Target, a cupin domain-containing protein from Sphingomonadales: MVDVVTDVASFRADEAWGGKRIATFGDTRTDLLWTDKPFHWHTNSADEVFVVLNGRVDMRYRDAGLEKRVWLEAGDMMVIRQGEEHVATPDGEVRLLIVASPAEKED

Starting binder, a nanobody: QVQLAESGGGLVQAGGSLRLSCAASGRDFEFVSMGWFRQAPGKERDFVAGIFGSTGSKYYADSVKGRFTITRDNYKNTLYLQMDSLKPEDTAVYYCKGLLFGTDTEGSSSVWGQGTLVTVSS

Predicted starting complex, target first:
Amino acid sequence: MVDVVTDVASFRADEAWGGKRIATFGDTRTDLLWTDKPFHWHTNSADEVFVVLNGRVDMRYRDAGLEKRVWLEAGDMMVIRQGEEHVATPDGEVRLLIVASPAEKED
Amino acid sequence: QVQLAESGGGLVQAGGSLRLSCAASGRDFEFVSMGWFRQAPGKERDFVAGIFGSTGSKYYADSVKGRFTITRDNYKNTLYLQMDSLKPEDTAVYYCKGLLFGTDTEGSSSVWGQGTLVTVSS
Repeated sequence: MVDVVTDVASFRADEAWGGKRIATFGDTRTDLLWTDKPFHWHTNSADEVFVVLNGRVDMRYRDAGLEKRVWLEAGDMMVIRQGEEHVATPDGEVRLLIVASPAEKED
Repeated sequence: QVQLAESGGGLVQAGGSLRLSCAASGRDFEFVSMGWFRQAPGKERDFVAGIFGSTGSKYYADSVKGRFTITRDNYKNTLYLQMDSLKPEDTAVYYCKGLLFGTDTEGSSSVWGQGTLVTVSS
């Protein structure tokens, strides 16, 4: 059986950064998220691919201690390695696909 | 139906420590994120700390960075908040929040615990 996900541009969650789990492949999760609010500066415990499906995101990140930024438009993506500090700020509403390992237990 | 239950609150002197627990119960659920919020009397509920599920990212309000540590035990399905170097301004009811993934029949929404009181005396 094939699962089809359509009409992504109209997807919403009841709360910013909420969403649906699309698929799981071993330890790797793929999640469809909706948001219209900035996240927090943070570092990941796992590697992540951050894909913009609809809308655009002002992505700020730190590289060798220097703050950088890039706009990610629909169809763009960013690979964020474990330990890299970043914060996503949407421009209005956005729909995202997040591909990452599940949250690991500490130590 | 998912339920959250906090414990570990109490009265502590300034400079002391407390560890809060939040047990999640229910079946066939997964959180996008979990976190701690607090509400002092007459104030709005403020964010304290959170963990994002897929990446394991931890994030903190500026007022608690370096003093509080959020952790999650996936085996026990329990969220913790270790609170060190407590100050009187940390006095509040502390709430656990879980942001659930949506399903075919329910949207992605939050569930909240009942709260646990933390009082820090000077």

The site combined target strands (Trp17 to Arg21, Asp31, Leu33, Glu48) with nearby loops (Ala13 to Ala16, Phe39 to Ala46). The binder's CDR3 lay along the target's Asp14 to Arg21, its CDR2 met the Phe39 loop, and Glu30 of its CDR1 paired with target Arg21 and Arg29. Numbering runs sequentially along each chain and follows no antibody scheme. All structures and outcomes here came from computation, and none from experiment.

The first round tried Ser54Asn in CDR2, where the serine only grazed target Asp31, Ile98 and their neighbors. Carrying Ser54Asn, the binder formed a predicted interaction that roughly matched that of the starting design, which remained the incumbent. The asparagine hydrogen-bonded to target Asp31 and rested against Ile98. Polar groups give up water to form such bonds, which may have cancelled the gain.

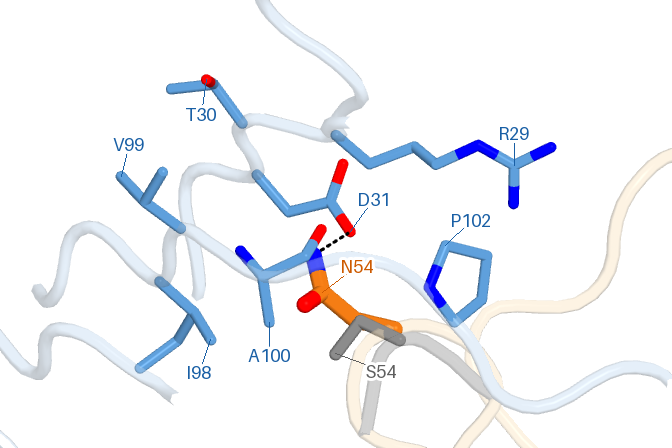
Ser54Asn near target Asp31 and Ile98, with the old side chain gray, the new one orange and target residues blue. The close-ups each come from a single predicted structure, whose polar contacts are dashed; a bond that most other predictions lack is treated as absent in the text.

Next came Lys58Thr, at a CDR2 lysine that formed a salt bridge with target Glu106. Basically, the mutation pushed predicted binding downward, and it was dropped. The variant could not be placed reliably on the target. Threonine is short and uncharged, so losing the charge pairing was a plausible cause.

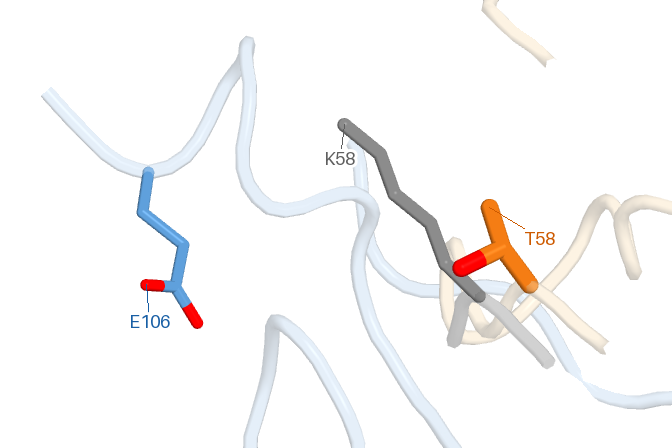
Lys58Thr beside target Glu106.

Gly53Leu replaced a CDR2 glycine that lightly brushed target Pro102 and Ala103. From what the model said, it likely enhanced binding, and the variant became the incumbent. The leucine made only glancing contact with target Arg29, Pro102 and Ala103, so the contacts did not explain the gain. Replacing a flexible glycine may have steadied the loop.

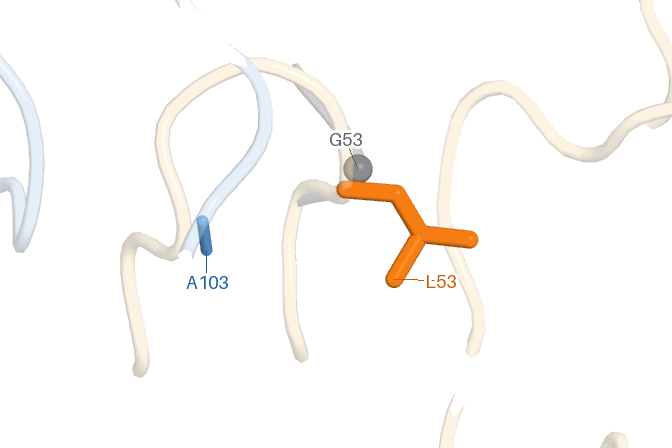
Gly53Leu beside target Ala103.

Phe101Leu altered the CDR3 ring that lay across target Gly19, Lys20, Arg21 and Asp31. With Phe101Leu, the binder's modelled hold on the target loosened sharply, and the phenylalanine stayed. No dependable bound structure emerged. A flat ring can cover backbone and the long stems of charged side chains, which the smaller, branched leucine probably did poorly.

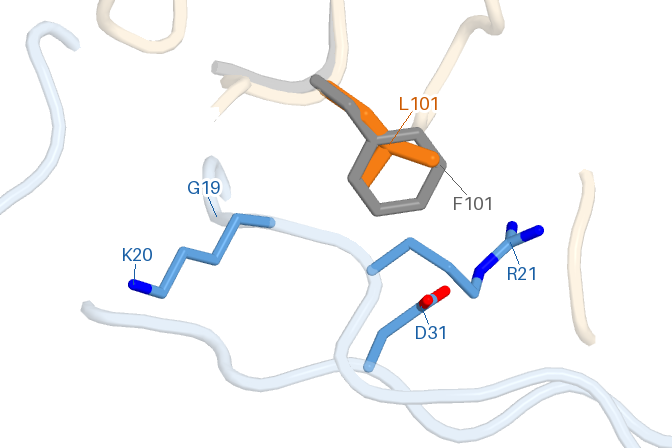
Phe101Leu with target Gly19, Lys20, Arg21 and Asp31.

The following round tested Thr55Ser. This CDR2 threonine nestled against target Asn44 and Glu48, while its backbone hydrogen-bonded with Ser45 and Ala46. With Thr55Ser, the binder was expected to bind far less tightly, so the incumbent stood. The variant's position on the target was uncertain. Serine lacks only a methyl group, which suggested that this methyl filled a snug space or held the backbone in its bonding shape.

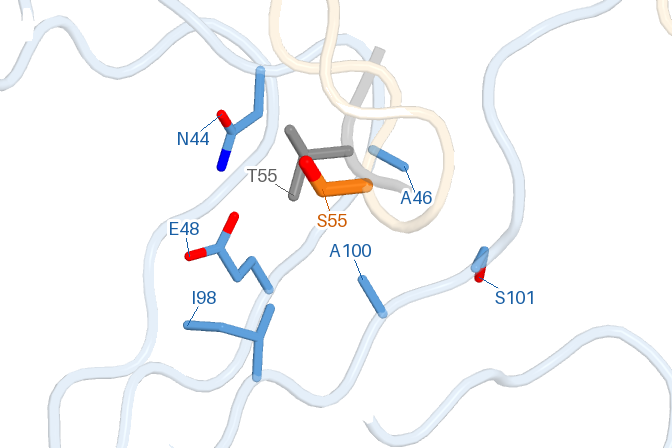
Thr55Ser among target Asn44, Ala46 and Glu48.

Phe101Asp returned to the binder's ring over target Gly19 to Arg21 and Asp31. Carrying Phe101Asp, the binder formed a predicted interaction far weaker than the incumbent's, and the mutation was discarded. Again there was no trustworthy arrangement to inspect. Target Lys20 and Arg21 might seem to invite an acid, but Asp31 was also close, and both replacements pointed to a need for the ring's broad surface.

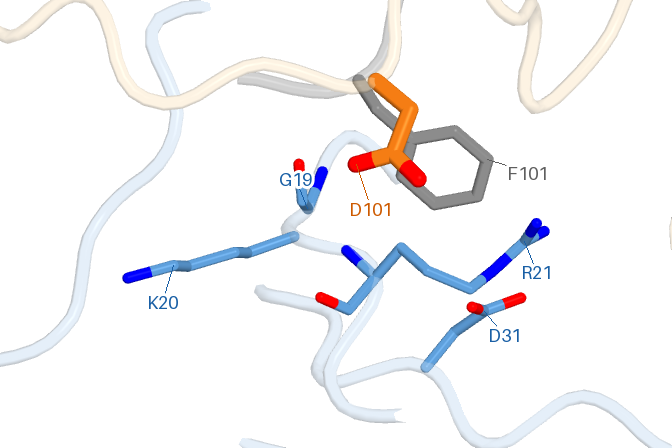
Phe101Asp, laid onto the earlier design's pose, with target Gly19, Lys20, Arg21 and Asp31.

Ser54Trp revisited the binder serine that skimmed target Arg29, Asp31 and Ile98. Basically, it drove predicted binding steeply downward and was not kept. The model found no convincing way to seat this variant. Since asparagine had been tolerated, the likely trouble was bulk: light contact does not guarantee room for a large ring.

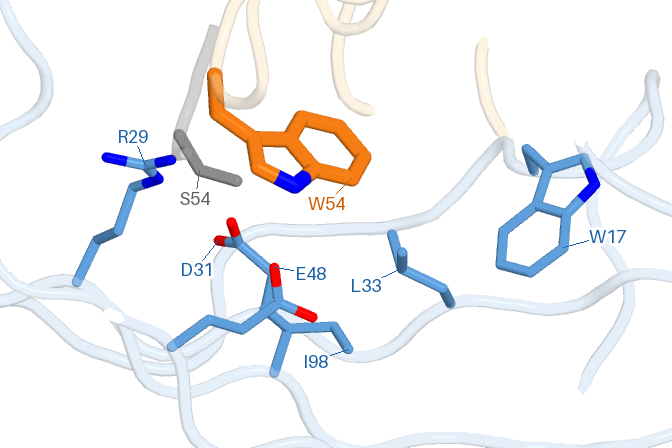
Ser54Trp among target Trp17, Arg29, Asp31, Leu33 and Ile98.

In CDR3, Gly107Trp replaced a glycine that made slight contact with target Asp14. From what the model said, it likely diminished binding greatly, and the incumbent was retained. The bound arrangement became unreliable. The large side chain may have crowded the target loop or disturbed the turn of CDR3.

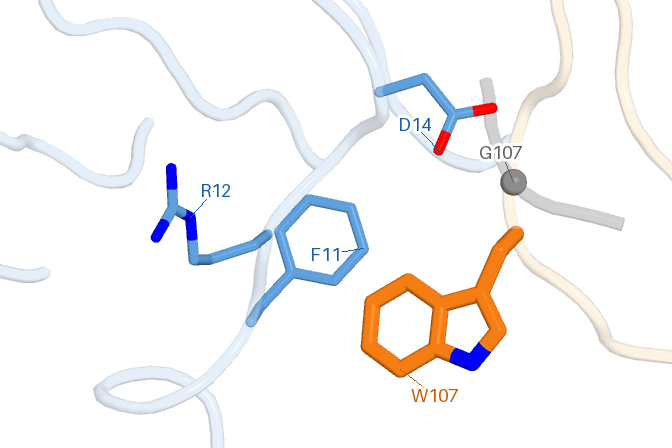
Gly107Trp near target Phe11, Arg12 and Asp14.

Ser57Glu changed a CDR2 serine that sat against target His42 and hydrogen-bonded to Asn44. With Ser57Glu, the predicted hold loosened greatly, and the mutation was set aside. No credible complex resulted. Glutamate was probably too long for this spot, and it may have brought its negative charge near target Glu48.

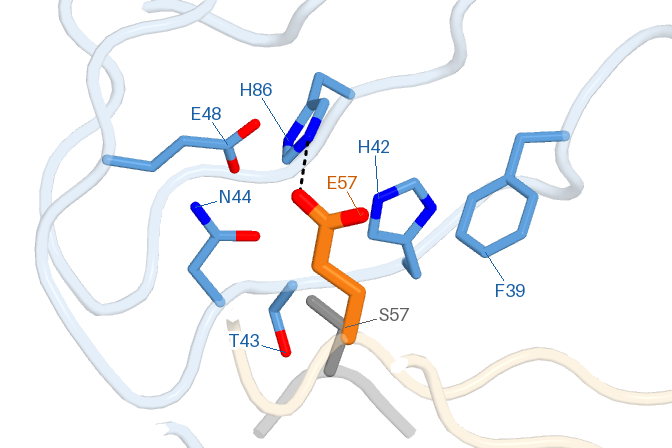
Ser57Glu near target His42, Thr43, Asn44 and Glu48.

Ser57Ala removed the hydroxyl from that same serine beside target His42 and Asn44. With Ser57Ala, the binder was expected to bind more tightly, and this variant took over as incumbent, with Leu53 retained. The alanine still rested on target His42, though the bond to Asn44 was gone. That bond had perhaps not repaid the cost of taking the hydroxyl out of water.

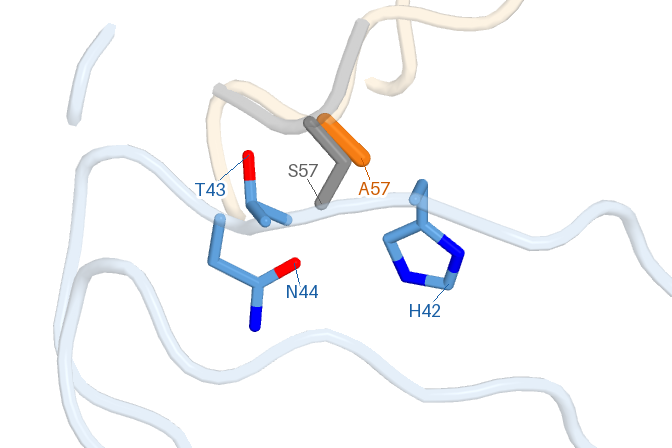
Ser57Ala with target His42, Thr43 and Asn44.

Gly107Pro went back to the CDR3 glycine at the edge of target Asp14. Carrying Gly107Pro, the binder formed a stronger predicted interaction than the incumbent did, so Pro107 joined Leu53 and Ala57. The proline packed against target Asp14. Its compact ring probably added contact and stiffened the loop without needing the space that tryptophan demanded.

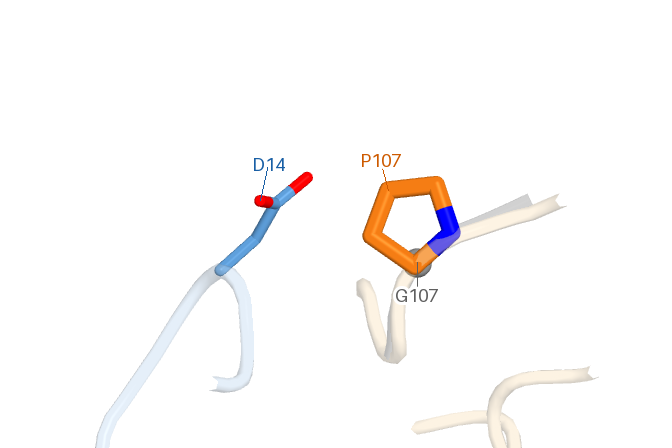
Gly107Pro beside target Asp14.

Ser54Pro then altered the CDR2 serine lying loosely near target Asp31, Ile98 and Ala100. Basically, it left predicted binding about where it was, and the serine stayed. The proline touched the target only lightly, while binder Leu53 gained a backbone hydrogen bond to target Arg29 and binder Thr55 bonded to target Asn44. The position seemed to accept modest side chains without rewarding them.

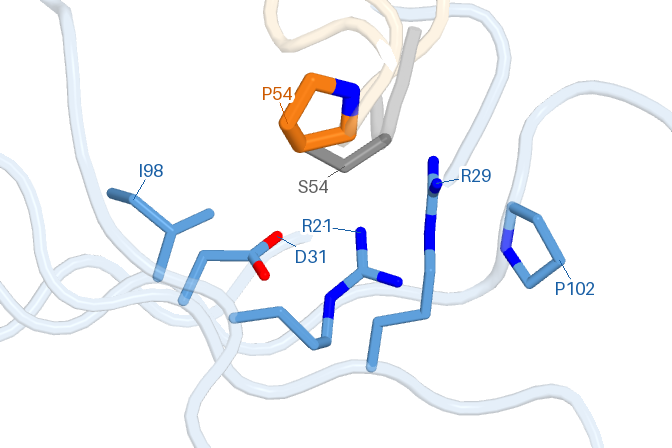
Ser54Pro near target Arg29, Asp31 and Ile98.

Ala57Gly took away the binder methyl that leaned on target His42. From what the model said, it likely had little effect on binding, and the alanine was kept. Glycine merely skirted target His42, Thr43 and Asn44, and binder Thr55 picked up a hydrogen bond to Asn44. Being small and free of a polar side chain apparently mattered more here than the methyl did.

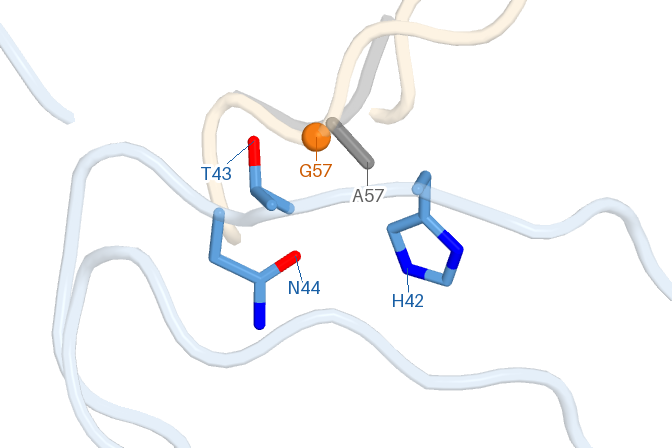
Ala57Gly with target His42, Thr43 and Asn44.

Ala57Ser restored the original residue in place of the alanine against target His42. With Ala57Ser, the modelled hold loosened, and the incumbent was unchanged. The serine kept the His42 contact and regained its bond to target Asn44, and binder Gly56 gained a backbone bond to target Ser45. Extra hydrogen bonds thus accompanied weaker predicted binding, consistent with a hydroxyl being costly to bury here.

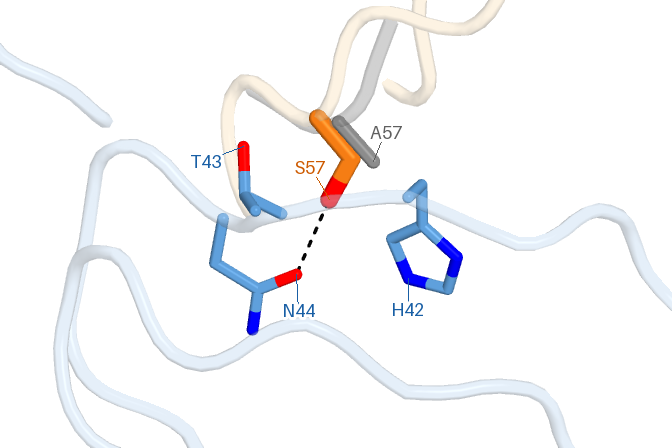
Ala57Ser with target His42, Thr43 and Asn44.

Ser108Tyr changed a CDR3 serine that fitted against target Ala13, Gly18 and Gly19 and hydrogen-bonded to the backbone at Asp14 and Gly19. With Ser108Tyr, the binder was expected to bind much less tightly, and the serine was retained. Tyrosine reached target Phe11 but lost those hydrogen bonds, and binder Pro107 and Ser109 no longer packed on Asp14. The ring had probably levered this stretch away from the target.

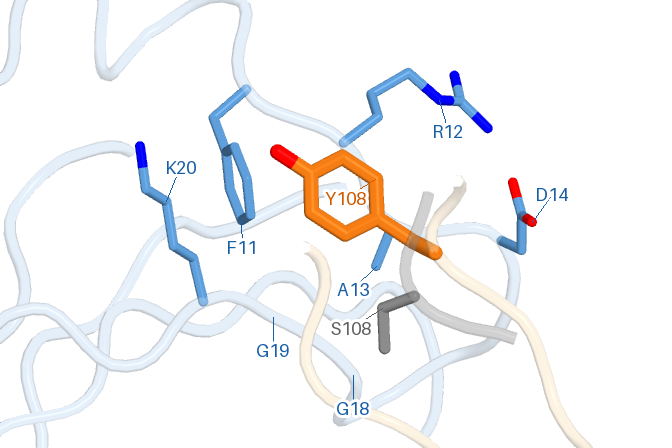
Ser108Tyr among target Phe11, Ala13, Asp14, Gly18 and Gly19.

Leu99Phe enlarged a CDR3 leucine that rested on target Glu15 and Gly18. Carrying Leu99Phe, the binder formed a weaker predicted interaction than the incumbent, which stood. Phenylalanine kept those contacts and added target Trp17, so the contacts alone did not account for the loss. The rigid ring may simply have fitted less comfortably.

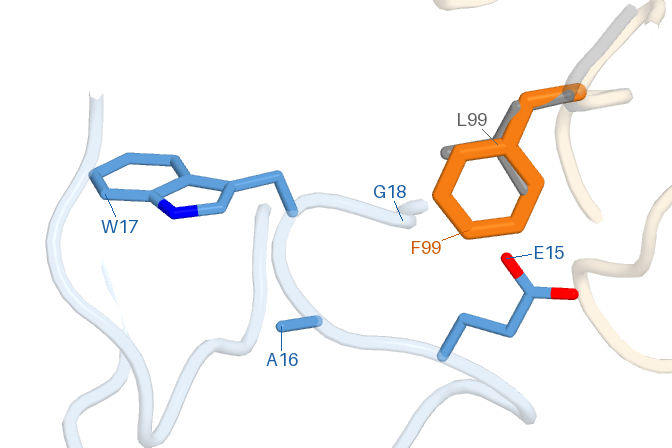
Leu99Phe with target Glu15, Trp17 and Gly18.

Gly102Asn added a side chain where the CDR3 backbone hydrogen-bonded with that of target Gly19. Basically, it pushed predicted binding far downward and was left behind. Asparagine kept that bond, touched target Phe11 and Lys20, and bonded to the Arg12 backbone. However, binder Leu99 lost target Gly18, and binder Ser108 lost Ala13 and its backbone bond with Asp14. Making room for the side chain seemed to have displaced its neighbors.

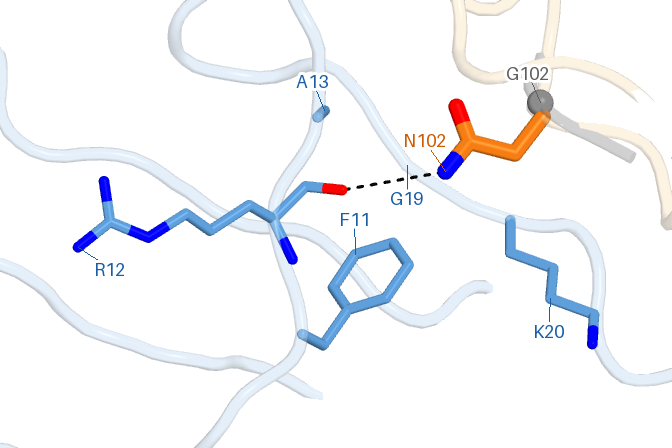
Gly102Asn among target Phe11, Arg12, Gly19 and Lys20.

The best design overall carried Gly53Leu + Ser57Ala + Gly107Pro. Its predicted binding was far better than the starting design's, although the modelled interface was only moderately certain.

Final binder: QVQLAESGGGLVQAGGSLRLSCAASGRDFEFVSMGWFRQAPGKERDFVAGIFLSTGAKYYADSVKGRFTITRDNYKNTLYLQMDSLKPEDTAVYYCKGLLFGTDTEPSSSVWGQGTLVTVSS

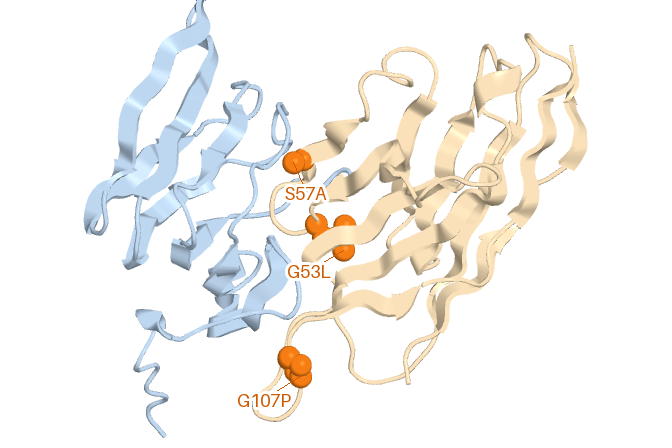
The whole final complex, with the target pale blue, the binder pale orange and the side chains that differ from the start as orange spheres.

For this target, the predictions favored a CDR3 that lay close along Ala13 to Arg21. On the binder, that meant an aromatic ring at 101, glycine at 102 and serine at 108 for the close backbone approach, leucine at 99, and proline at 107 against target Asp14. Binder Lys97 and Asp104 paired with target Glu15 and Lys20, and binder Glu30 with target Arg21, though none of these was varied.

In CDR2, the predictions favored threonine at 55 against target Asn44 and Glu48, alanine or glycine at 57 beside target His42, and leucine over glycine at 53. Lysine was preferred to threonine at 58, although its salt bridge was absent from the final model. Binder Phe52 and Tyr59, with framework Phe47, covered target Leu33, Phe39 and His40 but went untested.

The changes to avoid, by these predictions, were large rings at binder positions 54, 99, 107 and 108, a polar or acidic side chain at 57, asparagine at 102, and any trimming of Thr55 or Phe101. Added contacts and hydrogen bonds were an unreliable guide, especially when they came at the expense of the existing close fit.